A nanobody against a CpsD/CapB tyrosine kinase: how side chains suit the site

A tryptophan in a loop of the target, with a lysine on a nearby helix, gives this binding site its character: one offers a broad aromatic face, the other a positive charge. The target is a CpsD/CapB family tyrosine-protein kinase from Actinomycetota, and the sequence used may be a single domain of it. The binder is a nanobody. Structures and effects alike are computed here: likely, but not verified by any experiment.

Target sequence: MRGGRAKLPVLAGISGPVPGEGRPWALRREDFEQLVVLGDRLVGHSAVLVTGWGGHGRDLAIAVAATACSAGRRTVLLECDLARPRLAADLGLPQSPGLHEYLRWEATPAEVLQPLSLAGSAASGASEPLVCITAGRQGADPVTLFGLGSFSHMTAKLRGAYELVVLSGPDLGTEPASLEAVAPHADCVLAAISSAQRGGSDGRAVRNALSALPMAALGTVVVGE

Starting nanobody: QVQLVESGGGLVQAGGSLRLSCTASGYIPSTSILAWYRQAPGKERELVAAISGEGITHYADSVKGRFTISRDNTKNTVSLQMDSLKPEDTAVYYCNANVFNRRTLLYDSFWGQGTQVTVSS

Predicted structure:
């Protein structure tokens, strides 16, 4: 019983968007400052899977991608939460064509990659655009899509073209099968958690969910309060 | 700048064969994704076959087992061998290349002008 199970480090804390007041992607200055330090932990990784419990992962994925981009890394943000896609709405991008159409060979790479301006955010000093791929149309089983050979080829191509691939992953608590299907395409995992999930039984539930993945989590980020 | 030129289209009887070829007039990195698409009158463009820089292929279900895509990076060509042709294969066939542009960090997509394939019954 005394095997010394290490707790996952909390690498940063961010506030996230103010409910009902603005675009969620609008990176707050205080959040940017927290995530710059996290960016040093991502050096040496070419693909990071960002997930979260209770829906927090999307905001973290956007913030991590925007921060890496502002630090001069050529970065692509790929929406892998096909069950509840929000990236198009959150970032003001076309919903389709996106990942779904690409994986079915219905769209070309040129048609699915969308540049995102960081002007008007804390990351506005970036010299290179953040590139995004939205989820695309809904209606297919995500596990089936992530099992296609086209997904492996896409992620390999993105790793060769960009310094960092940020995979905005399925929910850690409600989408475990989809998350497990995406995980092999990343080098490391970051998990967005609430303050309540730092410890106790809630913290153990997060650690147990992450232990089911084929790689160790780099750490967690507390989102909200 | 890349220009793609298709050749090899024409009229053929059902059950026959054709070989389409596409030659690029500029540099195509070996990492590019090359493909053949087709469009019949009144229908949407559809993928026929694709080949990665690593040589991995994908085929539309309607052509599996009858068509074979191949690429020759030294000759800057992509080819489509079409066997057991059917009247429903009648379409304009387009060559497509997707090339990563390191300056813009996006892909540039290049299309040929198309070559007509007509399969008579």
């Amino acid at each position: 019983m005394r095997g010394g199970r290490a707790k996952l480090p909390v690498l940063a804390g961010i506030s996230g968007p103010v409910p009902g007041e603005g675009r969620p992607w609008a990176l707050r200055r205080e959040d940017f400052e927290q995530l710059v330090v996290l960016g040093d932990r991502l050096v040496g990784h070419s693909a990071v899977l960002v997930t979260g419990w209770g829906g927090h992962g999307r905001d973290l994925a956007i913030a991590v991608a925007a921060t890496a981009c502002s630090a001069g890394r050529r970065t692509v943000l790929l929406e892998c939460d096909l069950a509840r896609p929000r990236l198009a709405a959150d970032l003001g991008l076309p919903q389709s064509p996106g990942l779904h159409e690409y994986l079915r060979w219905e769209a070309t790479p040129a048609e699915v990659l969308q540049p995102l301006s960081l002007a008007g955010s804390a990351a506005s000093g970036a010299s290179e655009p953040l590139v995004c791929i939205t989820a695309g149309r809904q209606g297919a089983d995500p596990v089936t899509l992530f099992g296609l050979g086209s997904f492996s080829h896409m992620t390999a191509k993105l790793r060769g073209a960009y310094e960092l691939v940020v995979l905005s992953g399925p929910d850690l608590g409600t989408e475990p099968a989809s998350l497990e299907a995406v995980a092999p395409h990343a080098d490391c995992v970051l998990a967005a958690i609430s303050s309540a999930q730092r410890g106790g039984s809630d913290g153990r539930a997060v650690r147990n969910a992450l232990s089911a993945l084929p790689m160790a989590a780099l750490g967690t980020v507390v989102v909200g309060e | 700048q890349v220009q793609l030129v298709e050749s090899g289209g024409g009229l053929v009887q059902a059950g026959g064969s054709l070989r389409l070829s596409c030659t690029a007039s500029g540099y195509i990195p070996s990492t590019s994704i090359l493909a053949w698409y087709r469009q019949a009158p009144g229908k949407e463009r559809e993928l026929v076959a694709a080949i990665s820089g690593e040589g991995i292929t994908h085929y539309a279900d309607s052509v599996k087992g009858r068509f074979t895509i191949s690429r020759d990076n030294t000759k800057n060509t992509v080819s489509l061998q079409m066997d057991s042709l059917k009247p429903e294969d009648t379409a304009v066939y387009y060559c497509n290349a997707n090339v990563f542009n390191r300056r813009t960090l996006l892909y540039d997509s290049f299309w040929g002008q198309g070559t007509q394939v007509t399969v008579s019954s």

Residues are numbered sequentially along each chain, not by an antibody scheme. The tryptophan is Trp105 and the lysine Lys157. In the starting model, the binder's Ala50 and His58 (CDR2) and Leu47 (framework) lie against Trp105, while Glu54 (CDR2) forms a salt bridge with Lys157. The CDR3 loop covers a greasier area: binder Leu106 sits among target Leu113, Pro115 and Val131, and binder Tyr107 rests on target Pro109, Ala110 and Leu113. This design is the first reference.

The T31D/Y107I mutant changes CDR1 and CDR3 together. Thr31 gives a backbone hydrogen bond to target Lys157, and Tyr107 makes the contacts just described. The pair is predicted to impair binding, and the model settles on no reliable placement, so there are no new contacts to read. Loss of the aromatic ring at 107 may contribute, but the two replacements cannot be separated. The reference stays.

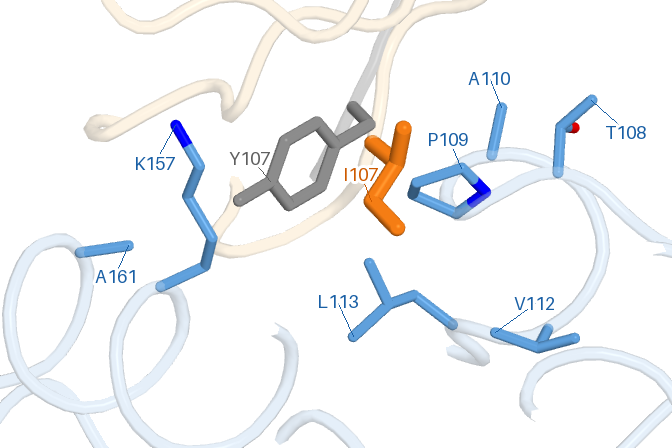
Y107I laid onto the earlier design's pose, with the old side chain gray, the new one orange and target residues including Pro109, Ala110, Leu113 and Lys157 blue. Here and below, any dashes link polar atoms that lie close in one sampled model; a bond that most other predictions lack is treated as absent in the text.

L106F acts on the CDR3 leucine that touches target Leu113, Pro115 and Val131. This mutant scores below the reference in the prediction, again without a trustworthy placement. Phenylalanine is larger than leucine, and the likely problem is room. The reference is unchanged.

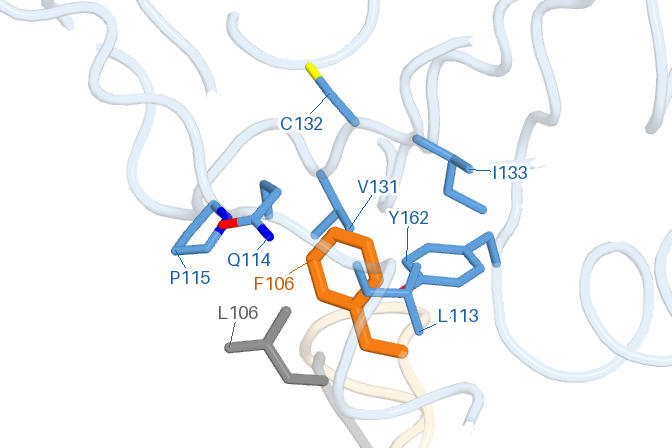
L106F laid onto the earlier design's pose, with target Leu113, Pro115 and Val131 among the residues drawn.

S109D affects a CDR3 serine that makes only marginal contact with target Thr108 and Ala110. The predicted effect is negative, and the binder's position is once more uncertain. The old contacts do not explain this; an added charge with no evident partner is one possible reason. The reference stands.

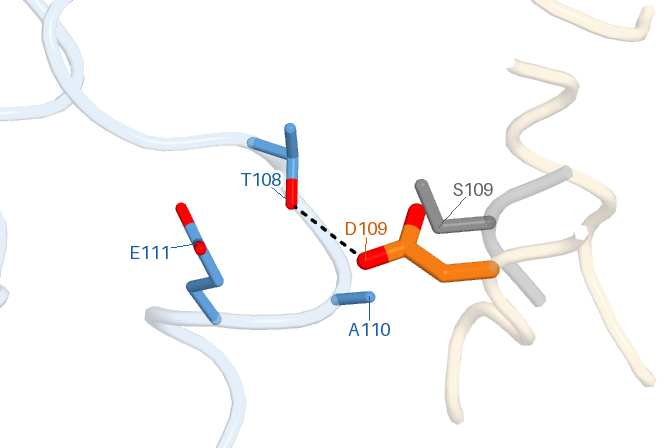
S109D, with target Thr108, Ala110 and Glu111 drawn.

A50G/L106K joins a CDR2 replacement to one in CDR3. Ala50 lies against target Trp105, and Leu106 occupies its patch of Leu113, Pro115 and Val131. The double mutant is expected to hurt binding, with no dependable placement. A lysine charge probably suits that apolar patch poorly, though the glycine may also matter. The reference is kept.

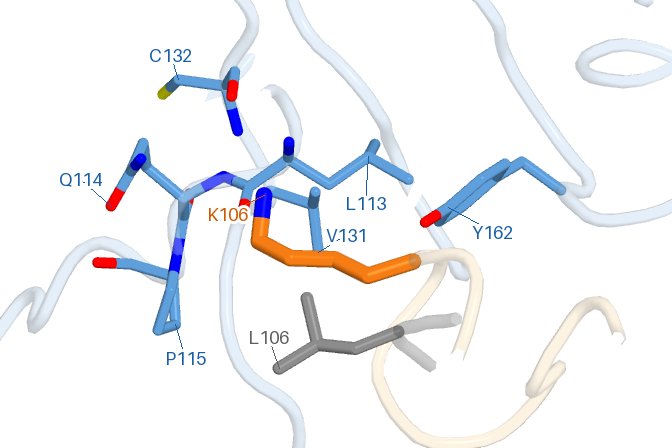
L106K laid onto the earlier design's pose, with target Leu113, Pro115 and Val131 among the residues drawn.

L105I swaps one branched aliphatic side chain for another in CDR3. Leu105 touches target Arg74 and Glu128, and its backbone hydrogen-bonds to Tyr162. The prediction puts this mutant level with the reference. Ile105 keeps all of that and also touches Pro129, Val131 and Tyr162, yet the extra contact brings no clear gain, perhaps because the two side chains are so alike. Leucine stays in the reference.

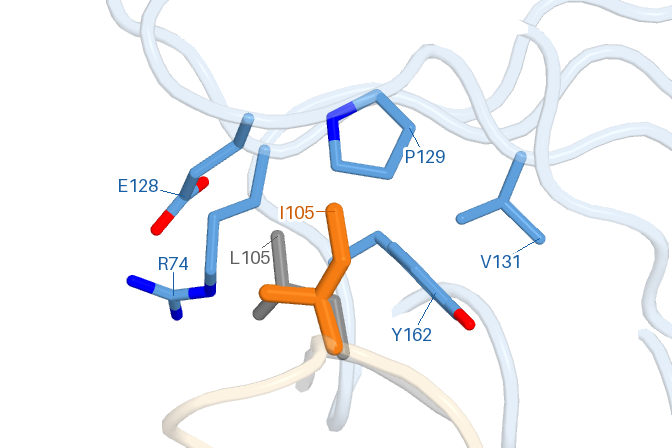
L105I, with target Arg74, Glu128, Pro129, Val131 and Tyr162 drawn.

I33E puts an acid in CDR1 where an isoleucine rests against target Lys157. This mutant is predicted to improve binding and becomes the reference. Glu33 forms a salt bridge with Lys157, hydrogen-bonds to His153 and touches Trp105. Tyr107 also gains contact with Lys157, while the Thr31 backbone hydrogen bond and the Glu54 salt bridge to that lysine are lost. The likely benefit is opposite charge facing the lysine directly from CDR1.

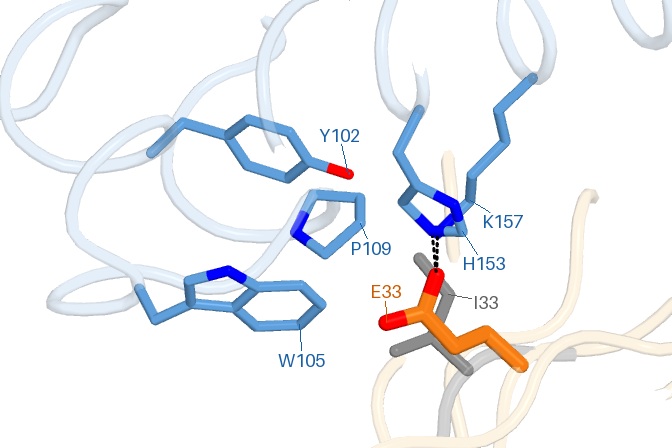
I33E, with target Tyr102, Trp105, Pro109, His153 and Lys157 drawn.

Y107W exchanges one aromatic residue for a larger one. In the current reference, Tyr107 touches target Pro109, Ala110, Leu113 and Lys157. The tryptophan comes out ahead in the prediction and is carried forward. Trp107 keeps Pro109, Leu113 and Lys157, trades Ala110 for Ala161, and hydrogen-bonds to Tyr162. Its larger aromatic surface, with a polar group still available, probably accounts for the gain.

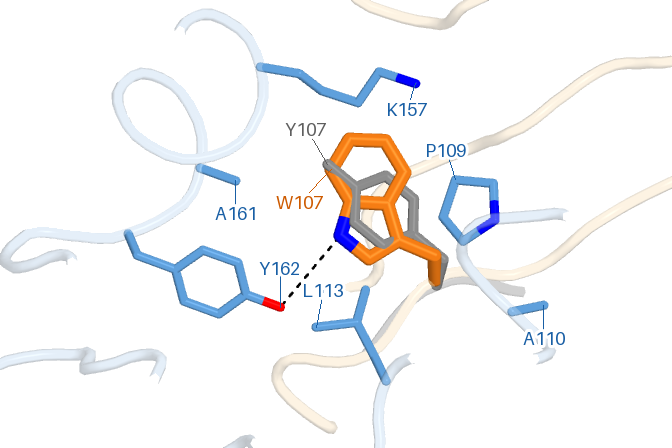
Y107W, with target Pro109, Ala110, Leu113, Lys157, Ala161 and Tyr162 drawn.

L106R places a long, positively charged side chain where Leu106 meets target Leu113, Pro115 and Val131. It is predicted to impair binding, and the reference does not change. Arg106 keeps only Pro115. A charge among apolar neighbors, with no partner to pay for it, is the probable cause.

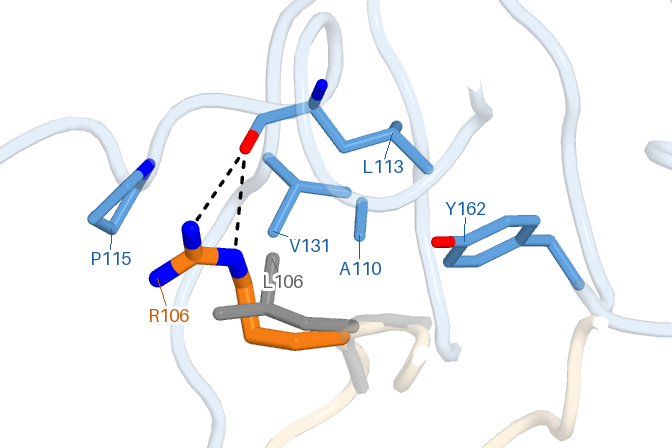
L106R, with target Ala110, Leu113, Pro115, Val131 and Tyr162 drawn.

I56L is a subtle replacement in CDR2, where Ile56 just grazes target His153. The predicted effect is positive, so Leu56 joins the reference. The leucine makes fuller contact with His153. The two side chains are equal in size, so the difference presumably lies in where they branch.

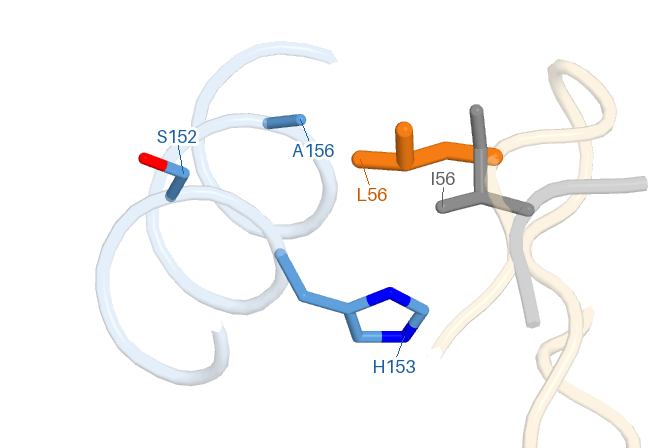
I56L, with target Ser152, His153 and Ala156 drawn.

E33F/R102P changes two charged binder residues. Glu33 holds target Lys157 by a salt bridge, hydrogen-bonds to His153 and touches Trp105; Arg102, in CDR3, sits near target Arg74, a residue of like charge. The double mutant scores far below the reference in the prediction, with no reliable placement. Phenylalanine cannot replace the salt bridge, which may be much of the loss, but the share due to the proline is unknown. Glu33 and Arg102 remain.

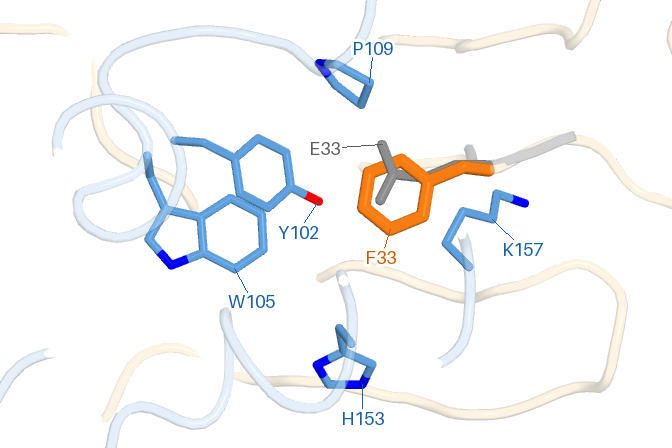
E33F, with target Tyr102, Trp105, Pro109, His153 and Lys157 drawn.

A50T/L106I makes two modest changes, one at the alanine against target Trp105 and one at the leucine among Leu113, Pro115 and Val131. It falls far behind in the prediction, and the model cannot place it with confidence. The contacts do not show why such small steps cost so much, or which matters more. The reference holds.

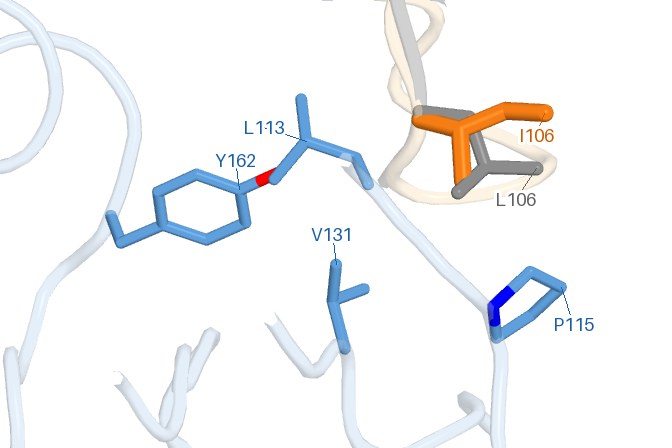
L106I, with target Leu113, Pro115, Val131 and Tyr162 drawn.

S52R/H58Y alters two CDR2 positions. Ser52 scarcely reaches target His153, whereas His58 hydrogen-bonds to Trp105 and touches Trp105, Gly149, Ser150 and His153. The pair is expected to help, and it becomes the reference. The Arg52 side chain hydrogen-bonds to the backbone of Tyr102 and Ala107 and to the side chains of Tyr102 and Ser150, and lies against Tyr102, Trp105 and His153. Tyr58 keeps only Trp105. Elsewhere, Glu33 exchanges its Trp105 and His153 contacts for Tyr102, the Thr31 backbone bond to Lys157 returns, and Leu106 loses Leu113. Arginine's reach and hydrogen-bonding capacity probably help, but the pair was not split.

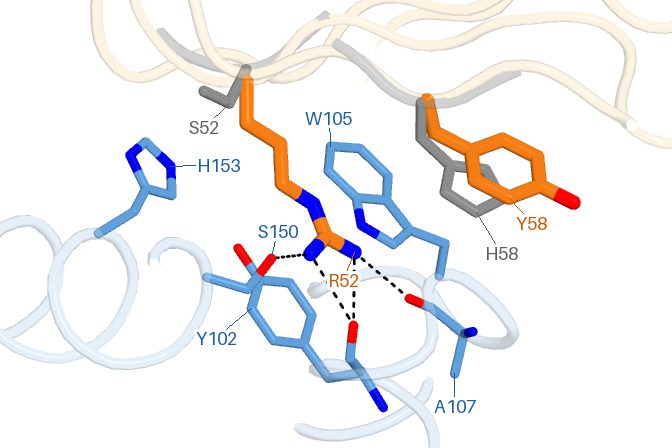
S52R and H58Y, with the old binder laid onto the new pose and target Tyr102, Trp105, Ala107, Ser150 and His153 drawn.

E33Y/D108A revisits CDR1 alongside a CDR3 aspartate. Glu33 now bonds to target Tyr102 and Lys157 and also touches Pro109; Asp108 has only slight contact with Ala110. The predicted effect is strongly negative, and the reference stays. The binder sits differently on the target, with Tyr33 against Pro115 and Ala108 near Ser127. Losing the acid that pairs with Lys157 is a plausible cause, though D108A is not excluded.

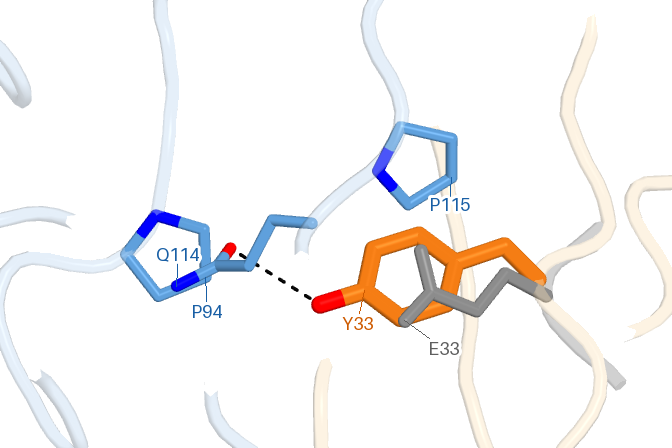
E33Y, with the old binder laid onto the new pose and target Pro94, Gln114 and Pro115 drawn.

L106F is tried again, now on a changed background in which Leu106 touches target Pro115 and Val131. It comes out behind in the prediction and is not kept. Phe106 actually touches more, adding Leu113 and Gln114, but the Thr31 backbone hydrogen bond to Lys157 disappears. The larger ring may fit only at a cost elsewhere.

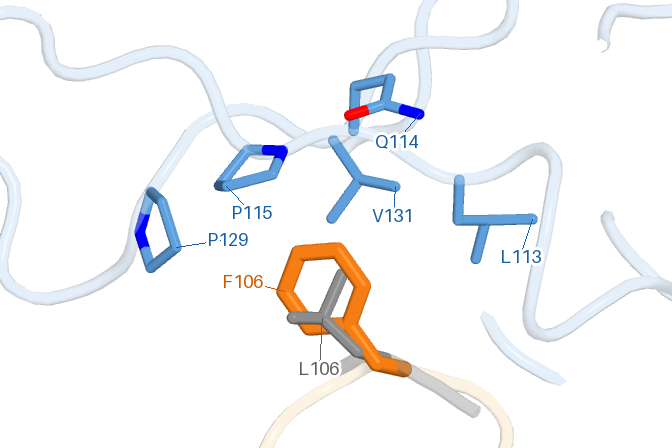
L106F in the later background, with target Leu113, Gln114, Pro115, Pro129 and Val131 drawn.

T57D adds a negative charge in CDR2, where Thr57 makes slight contact with target Trp105. The predicted change is negligible, so threonine stays. Asp57 has the same slight contact. Nearby, Arg52 gains a backbone hydrogen bond to His153, while Leu56 gains Gly149 and loses Trp105. The position probably lies too near the margin to matter much.

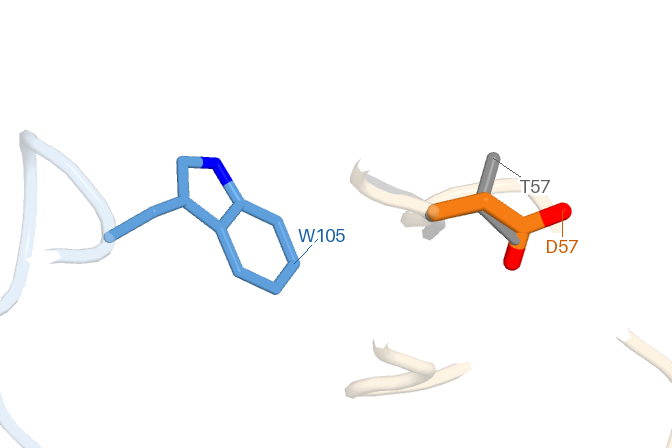
T57D, with target Trp105 drawn.

L106Y brings a larger, partly polar side chain to the spot beside target Pro115 and Val131. This mutant is predicted to bind far worse, leaving the reference as it was. Tyr106 keeps Pro115 but loses Val131; Leu56 swaps Ser150 for Gly149, and Asn98 loses hydrogen bonds to Thr108 and to the backbone of Ala110. Extra bulk at 106 may be what disturbs the loop.

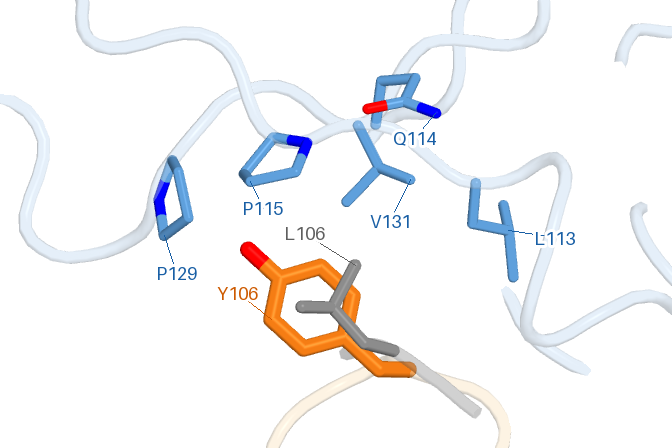
L106Y, with target Leu113, Gln114, Pro115, Pro129 and Val131 drawn.

E33I/D108G restores the original CDR1 isoleucine and removes the side chain of Asp108. The reference contacts at stake are those of Glu33 with target Tyr102, Pro109 and Lys157, and the slight one of Asp108 with Ala110. The mutant scores far below the reference in the prediction. The binder again shifts, leaving Ile33 on Pro115 and Gly108 near Ser127. Isoleucine cannot pair with the lysine's charge, which fits the loss, although the glycine may share in it.

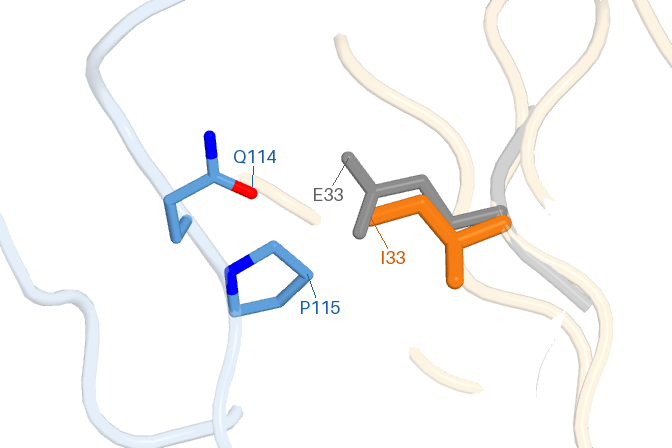
E33I, with the old binder laid onto the new pose and target Gln114 and Pro115 drawn.

The overall best is therefore the S52R/H58Y mutant, which also carries I33E, Y107W and I56L. It is predicted to bind far better than the starting design, and its modelled interface is confident.

Final nanobody: QVQLVESGGGLVQAGGSLRLSCTASGYIPSTSELAWYRQAPGKERELVAAIRGEGLTYYADSVKGRFTISRDNTKNTVSLQMDSLKPEDTAVYYCNANVFNRRTLLWDSFWGQGTQVTVSS

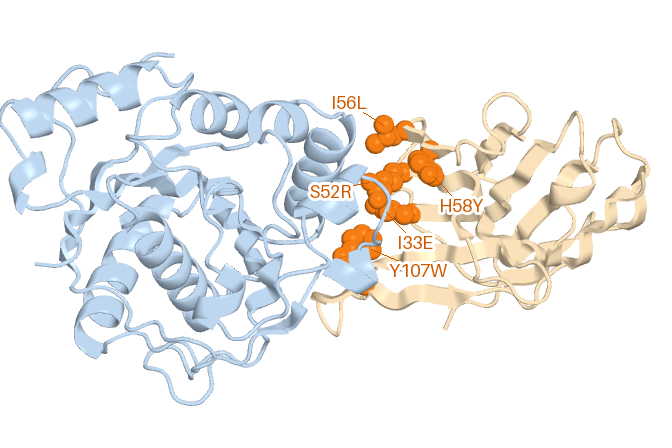
The whole final complex, with the target pale blue, the binder pale orange and the side chains that differ from the start shown as orange spheres.

What the predictions favor, then, is a binder that answers each part of this site in kind. Position 33 wants an acid facing target Lys157: glutamate beats isoleucine in a clean comparison, and phenylalanine, tyrosine and isoleucine all fall far behind later, though always with a second replacement. Position 107 wants a large aromatic side chain over Pro109, Leu113 and Lys157, with tryptophan ahead of tyrosine. Position 106 wants leucine beside Pro115 and Val131. Phenylalanine, tyrosine and arginine each lose there on their own, while lysine and isoleucine lose only in pairs, so their verdict is less certain. In CDR2, leucine at 56 is favored against His153, and arginine at 52 with tyrosine at 58 works as a pair around Tyr102 and Trp105. Alanine at 50 is best left alone, though glycine and threonine were tested only in company. Position 105 accepts leucine or isoleucine, and 57 tolerates aspartate. What to avoid is charge or added bulk at 106, an acid at 109, and the loss of the acid at 33. Arg102, close to the like charge of Arg74, remains an open question, because its only replacement came together with a change at 33.